Engineer: The target is a tryptophan-rich protein from Aeromonas, possibly one domain of it. The site spans several strands and neighbouring loops, and the binder is a nanobody.

Target: MYPSDTLLFTKWTRVAGADDTHYFLVVACERNGAGDLAKVTLQDIEDLSEQEVDCHELEESQHWFAGWR

Starting nanobody: QVQLVETGGGLVQPGGSLRLSCTASGFTVSDYYMNWVRQAPGKGLEWLSLILPGSDKASYADSVKGRFTISRDNAKNTLYLQMNSLQPDDTAVYFCARLDPDLGPEYDRANLHWGQGTQVTVSS

The predicted pose of the binder on its target:
Amino acid sequence: MYPSDTLLFTKWTRVAGADDTHYFLVVACERNGAGDLAKVTLQDIEDLSEQEVDCHELEESQHWFAGWR
Amino acid sequence: QVQLVETGGGLVQPGGSLRLSCTASGFTVSDYYMNWVRQAPGKGLEWLSLILPGSDKASYADSVKGRFTISRDNAKNTLYLQMNSLQPDDTAVYFCARLDPDLGPEYDRANLHWGQGTQVTVSS
Repeated sequence: MYPSDTLLFTKWTRVAGADDTHYFLVVACERNGAGDLAKVTLQDIEDLSEQEVDCHELEESQHWFAGWR
Repeated sequence: QVQLVETGGGLVQPGGSLRLSCTASGFTVSDYYMNWVRQAPGKGLEWLSLILPGSDKASYADSVKGRFTISRDNAKNTLYLQMNSLQPDDTAVYFCARLDPDLGPEYDRANLHWGQGTQVTVSS
């Protein structure tokens, strides 16, 4: 679980396959109706594409790692 | 020593334009991921734009897309933000920021270098 409001500008790595490693920066954070941080917008620092990711997926996924690894 | 100096802020009427400058020393701007970030009164930081090292590829937050343009002048070692169609909600202190490109677990959060910022006030 990540603290609310402090995920902005965190660095993330997604590994989807042997040669499928991408580096991301959190550029936006979104809260749900309960006020908890629910989603972040991750921007690929190489191609600038953006995706929304559930905050729990960042912490618990086998594909997301904190930092640029 | 790394330094970033933002200039070009001021008071502008709604619908107006400003160009912010960020002059860098101690490093070469084109070697780093460079950002513009702002902080409105009583609010947290808001990321606005990023430009890639060695490239003119850029990205923008939805709130500024189509109105703001990030650019760089490598000869002057300077980053720019052209801001058009300004509205009162754009009132903030604006910072340029260098993103640390280091990889590794000790850098799970961005290591951002930024200056004191420049005030932009949009008011009629």

Analyst: Every structure and outcome here is computed, with no experiment behind it. Numbering runs sequentially along each chain, without an antibody scheme. Each design is compared with the best so far, the reference.

Engineer: What does leucine 103 to phenylalanine do in the binder's CDR3?

Analyst: Predicted affinity increases, and this becomes the reference. The starting nanobody has no reliable bound model, whereas Phe103 now rests against target Tyr23 and Trp68. Its ring plausibly suits these aromatic neighbours.

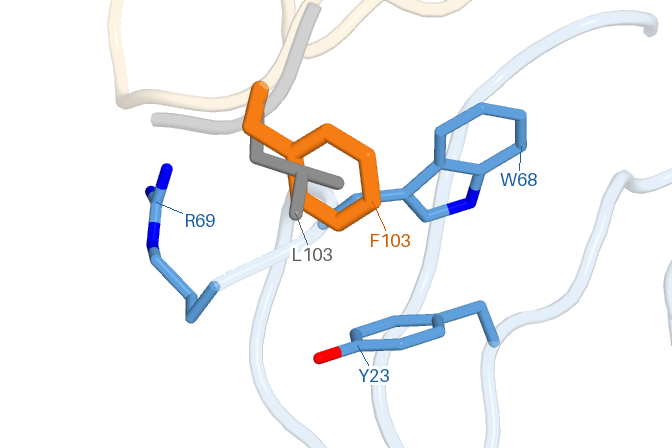
Leucine 103 (gray) to phenylalanine (orange), with target Tyr23, Trp68 and Arg69 in blue. Throughout, dashed lines are the polar contacts of just the one model drawn; only those that persist from model to model count as bonds in the text.

Engineer: And leucine 112 to phenylalanine, also in CDR3?

Analyst: The calculation favors it, so it is kept. Both side chains contact target Phe9, but ring against ring may fit better. Elsewhere, binder Arg109 gains packing with target Thr6 and loses its hydrogen bond to the Leu8 backbone. Binder Lys57 and Trp114 lose contact with target Leu48 and Phe9, respectively.

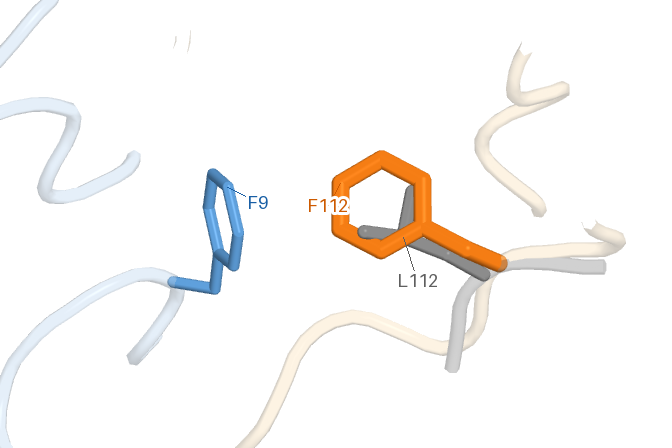
Leucine 112 to phenylalanine, beside target Phe9.

Engineer: What about tyrosine 107 to lysine in that loop?

Analyst: Predicted affinity is essentially unchanged, and the reference stays. Either residue hydrogen-bonds to target Lys11 through its own backbone, which needs no particular side chain.

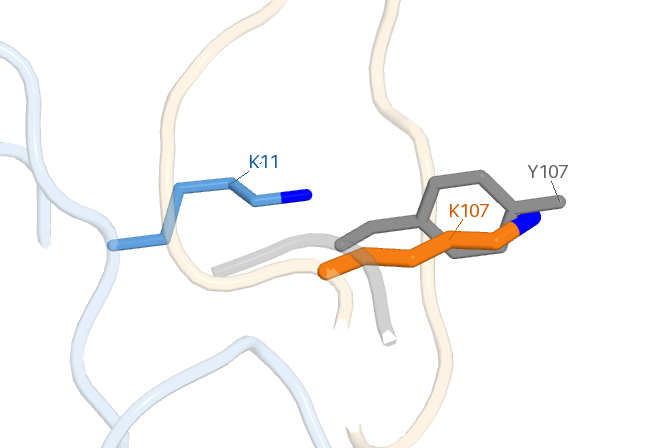
Tyrosine 107 to lysine, beside target Lys11.

Engineer: Suppose serine 59 to phenylalanine in CDR2 accompanies leucine 99 to threonine in CDR3.

Analyst: Predicted affinity decreases sharply, and no reliable complex remains. In the reference, Ser59 hydrogen-bonds to target Gln43 and contacts Leu48, while Leu99 grazes target Leu25 and Trp68. A ring at 59 might crowd the interface, but the two effects cannot be separated.

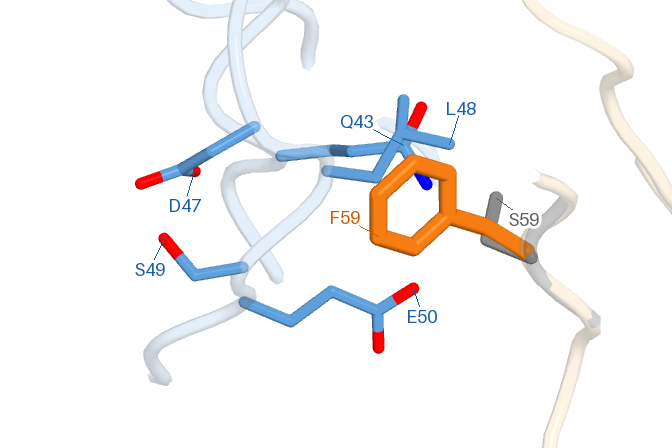
Serine 59 to phenylalanine, overlaid on the earlier pose, with target Gln43, Leu48 and Glu50.

Engineer: How does phenylalanine 103 to proline fare?

Analyst: It is predicted to impair binding. Packing against target Tyr23 and Trp68 gives way to a faint touch on Lys11, and binder Gly104 loses its backbone hydrogen bond with Trp68. Proline removes the aromatic surface and may also bend the loop.

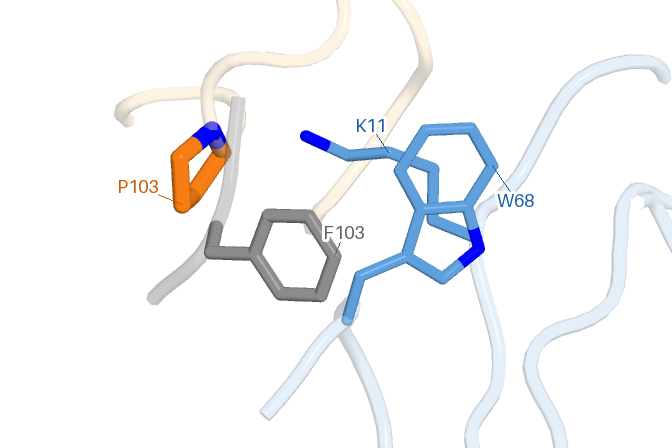
Phenylalanine 103 to proline, with the old binder overlaid on the new pose, near target Lys11 and Trp68.

Engineer: And tyrosine 107 to alanine?

Analyst: The prediction stays level, so tyrosine remains. Ala107 trades the backbone bond to target Lys11 for packing against Ala66, and nearby contacts rearrange. The ring appears dispensable here.

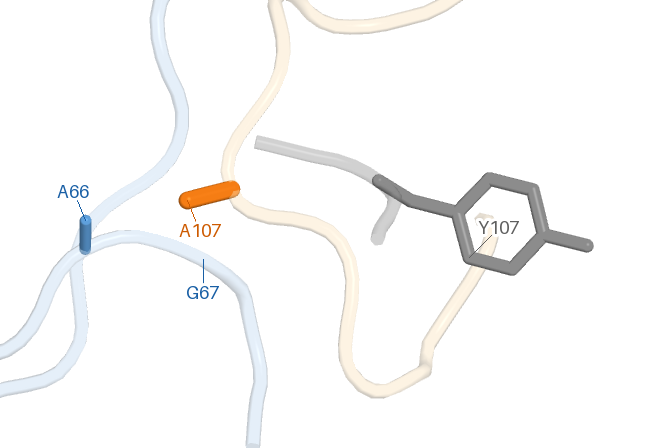
Tyrosine 107 to alanine, with the old binder overlaid on the new pose, near target Ala66 and Gly67.

Engineer: What follows from alanine 110 to methionine in CDR3?

Analyst: The calculation strongly disfavors it. Met110 still contacts target Phe9 but loses alanine's backbone-to-backbone hydrogen bond with it. Binder Arg109 also loses its bond to the target's Thr6 backbone and its packing with Thr6 and Thr10. The longer side chain probably pushes this stretch out of position, despite new hydrophobic contacts elsewhere.

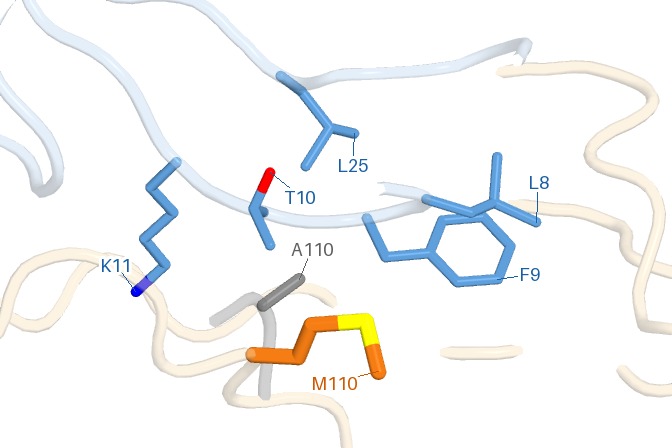
Alanine 110 to methionine, with target Leu8 through Lys11 and Leu25.

Engineer: Take serine 59 to threonine with aspartate 108 to glutamate in CDR3.

Analyst: Predicted binding hardly moves, and neither is kept. Thr59 retains contact with target Leu48 but drops the Gln43 hydrogen bond. Glu108 keeps the backbone bond with target Lys11, exchanging a hydrogen bond and packing with Tyr2 for contact with Ala66. The lost bonds seem nonessential, or are compensated.

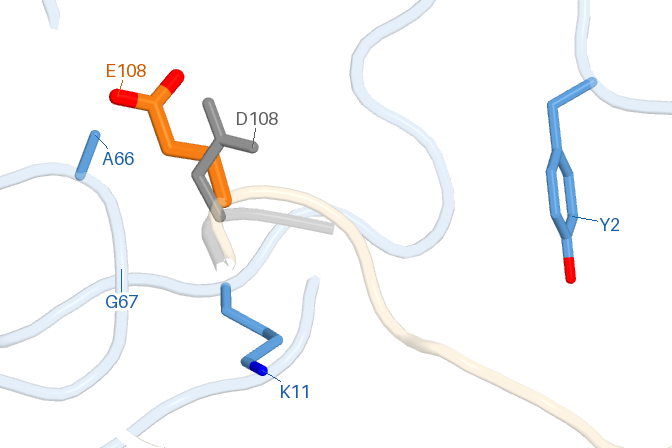
Aspartate 108 to glutamate, with target Tyr2, Lys11 and Ala66.

Engineer: What about alanine 58 to tyrosine in CDR2 with proline 101 to isoleucine in CDR3?

Analyst: The pair is predicted to improve binding, and both enter the reference. Pro101 only brushes target Trp68, whereas Ile101 nestles against Ile45 and Trp68. Residue 58 skims target Leu48 either way. Binder Arg109 and Trp114 also regain their contacts with target Leu8 and Phe9. Hydrophobic packing at 101 is a plausible cause, though this design does not isolate it.

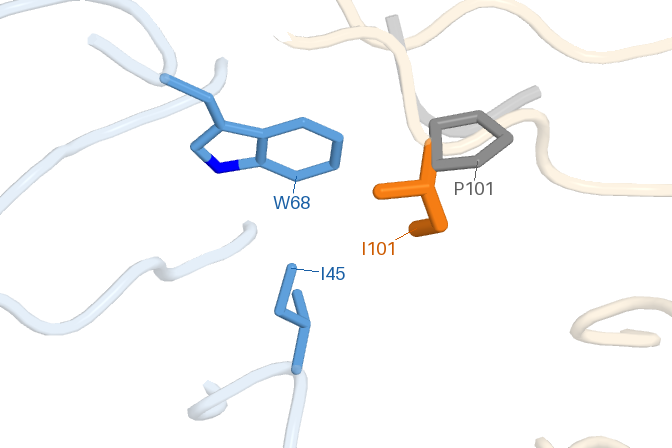
Proline 101 to isoleucine, with target Ile45 and Trp68.

Engineer: And leucine 52 to valine with serine 59 to isoleucine, both in CDR2?

Analyst: Predicted affinity decreases. Both positions still contact target Leu48, while Ile59 loses the bond to target Gln43 and meets Glu50. The Thr59 design tolerates losing that bond, so the shorter valine or a nonpolar group beside Glu50 may matter more.

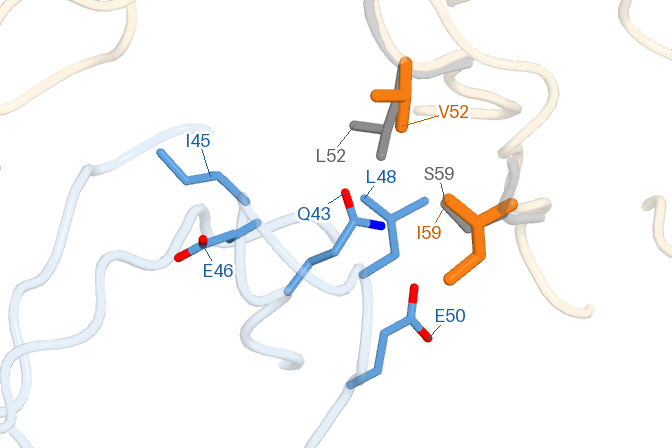
Leucine 52 to valine and serine 59 to isoleucine, with target Gln43, Leu48 and Glu50.

Engineer: How does tyrosine 107 to lysine behave on this reference?

Analyst: The calculation is indifferent, and tyrosine stays. Tyr107 now lies against target Ala66, and lysine exchanges that for a backbone hydrogen bond to target Lys11, apparently an even trade.

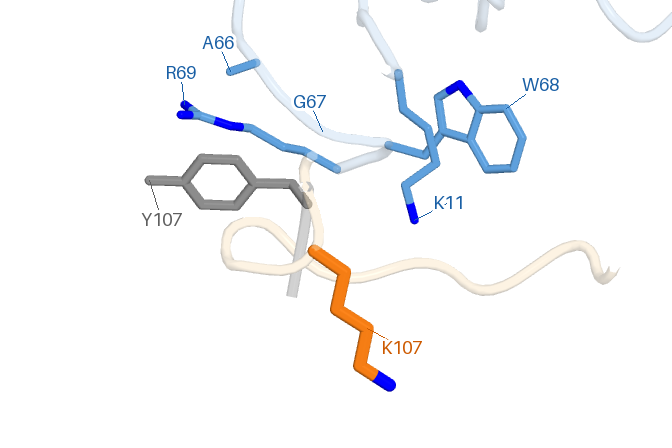
Tyrosine 107 to lysine, with target Lys11 and Ala66 through Arg69.

Engineer: What does isoleucine 101 to arginine do?

Analyst: It is disfavored by the calculation. Arg101 forms a salt bridge with target Glu46 and keeps contact with Trp68, but gives up Ile45. Binder Trp114 also leaves target Phe9. Charged groups must shed water to pair, so the bridge may not repay the lost hydrophobic packing.

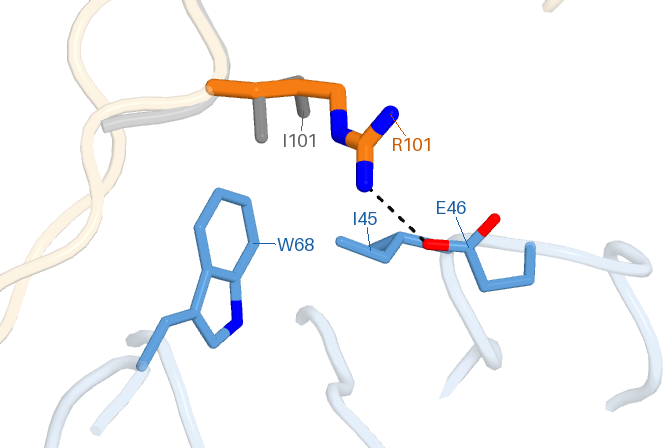
Isoleucine 101 to arginine, with target Ile45, Glu46 and Trp68.

Engineer: Consider isoleucine 101 to proline with phenylalanine 103 to isoleucine.

Analyst: Together they are predicted to impair binding. Pro101 loses target Ile45 and only grazes Trp68, while Ile103 keeps target Trp68 but loses Tyr23. Thinner coverage of this hydrophobic patch is a likely cause, with each substitution's share unknown.

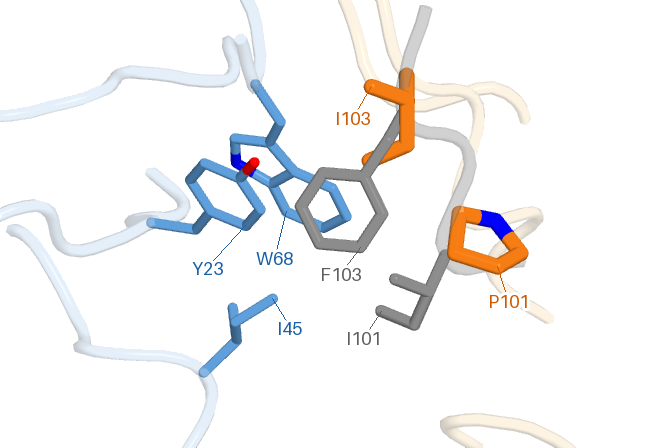
Isoleucine 101 to proline and phenylalanine 103 to isoleucine, with target Tyr23, Ile45 and Trp68.

Engineer: And tyrosine 107 to phenylalanine?

Analyst: Predicted affinity decreases. Packing with target Ala66 gives way to a glancing contact with Lys11, and binder Trp114 loses target Phe9. Lysine also gives up the hydroxyl and Ala66 without penalty, so the contacts at 107 do not explain this.

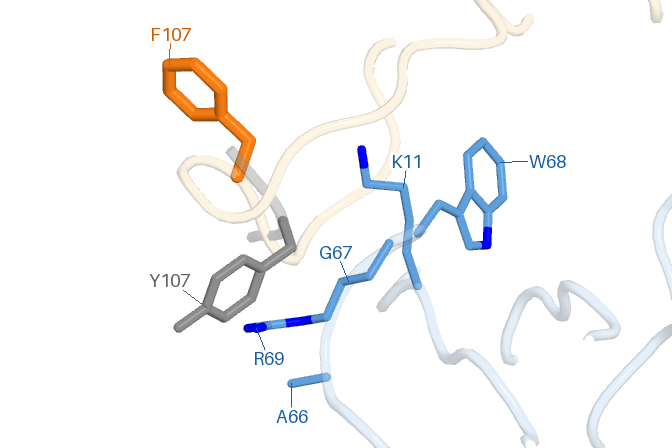
Tyrosine 107 to phenylalanine, with target Lys11 and Ala66 through Arg69.

Engineer: What about serine 30 to asparagine in CDR1?

Analyst: Predicted affinity holds steady, and serine stays. Neither residue makes lasting contact with the target.

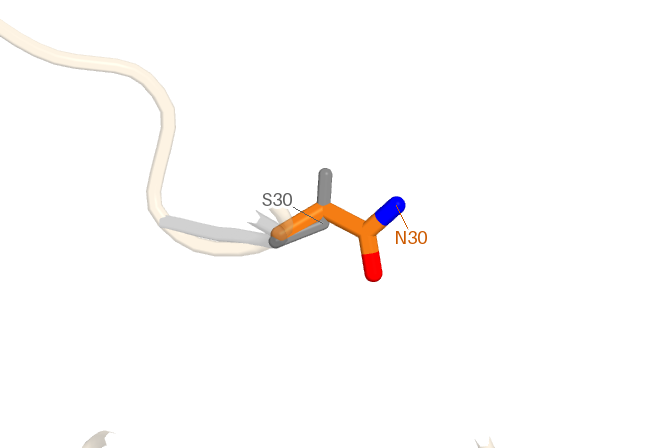
Serine 30 to asparagine, with no target residue close enough to draw.

Engineer: How about tyrosine 107 to asparagine with arginine 109 to tyrosine in CDR3?

Analyst: This design is predicted to impair binding severely. Arg109 hydrogen-bonds to the backbone of target Thr6 and Leu8 and lies against Phe9 and Thr10, whereas Tyr109 keeps only Thr10. Asn107 leaves target Ala66 for faint contacts, and binder Ile101 and Trp114 lose target Ile45 and Phe9. Losing arginine's multiple hydrogen-bond donors is a plausible cause, but asparagine may contribute.

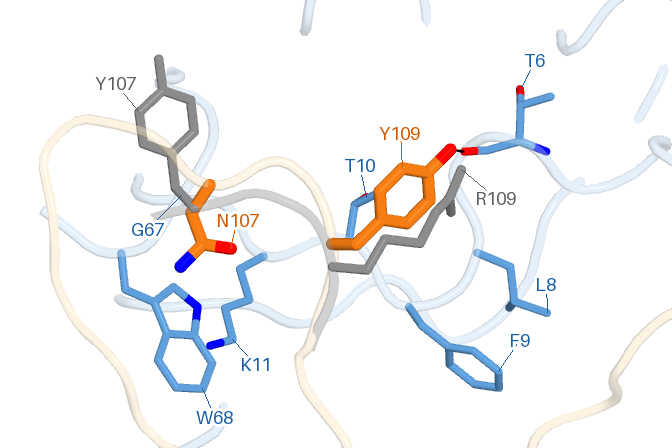
Tyrosine 107 to asparagine and arginine 109 to tyrosine, with target Thr6, Leu8 through Lys11, and Trp68.

Engineer: Which design is best overall?

Analyst: The one carrying Tyr58, Ile101, Phe103 and Phe112. The calculation strongly favors it over the start, with moderate confidence in its interface.

Final nanobody: QVQLVETGGGLVQPGGSLRLSCTASGFTVSDYYMNWVRQAPGKGLEWLSLILPGSDKYSYADSVKGRFTISRDNAKNTLYLQMNSLQPDDTAVYFCARLDIDFGPEYDRANFHWGQGTQVTVSS

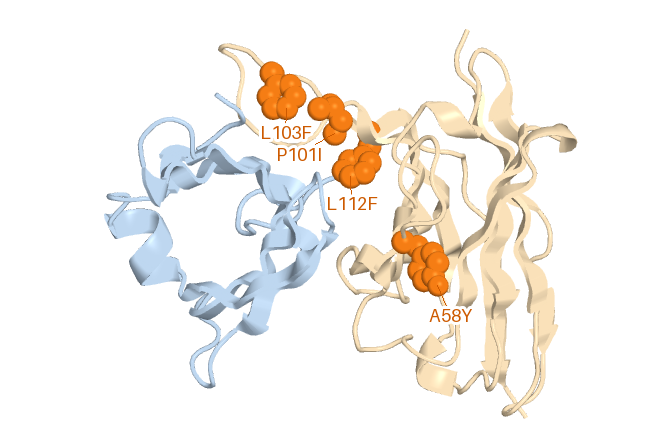
The final complex, with the target pale blue, the binder pale orange and substituted side chains as orange spheres.

Engineer: What does this target want from a binder?

Analyst: The predictions favor covering two hydrophobic patches. Target Tyr23, Ile45 and Trp68 suit an aromatic residue at binder position 103 and a branched hydrophobic one at 101. Target Phe9 suits phenylalanine at 112, alongside the binder's framework residues Val37, Leu45, Trp47 and Trp114.

They also favor keeping binder Arg109 and a small residue at 110 to hydrogen-bond with the target's backbone, as Gly104 does at target Trp68. Beside target Leu48, they support binder Leu52 and a small polar residue at 59, though that evidence comes from paired substitutions.

Binder position 30 tolerates asparagine, and 107 tolerates lysine or alanine. The calculation argues against phenylalanine at 107, bulk at 110, proline at 103, and trading hydrophobic packing at 101 for a salt bridge.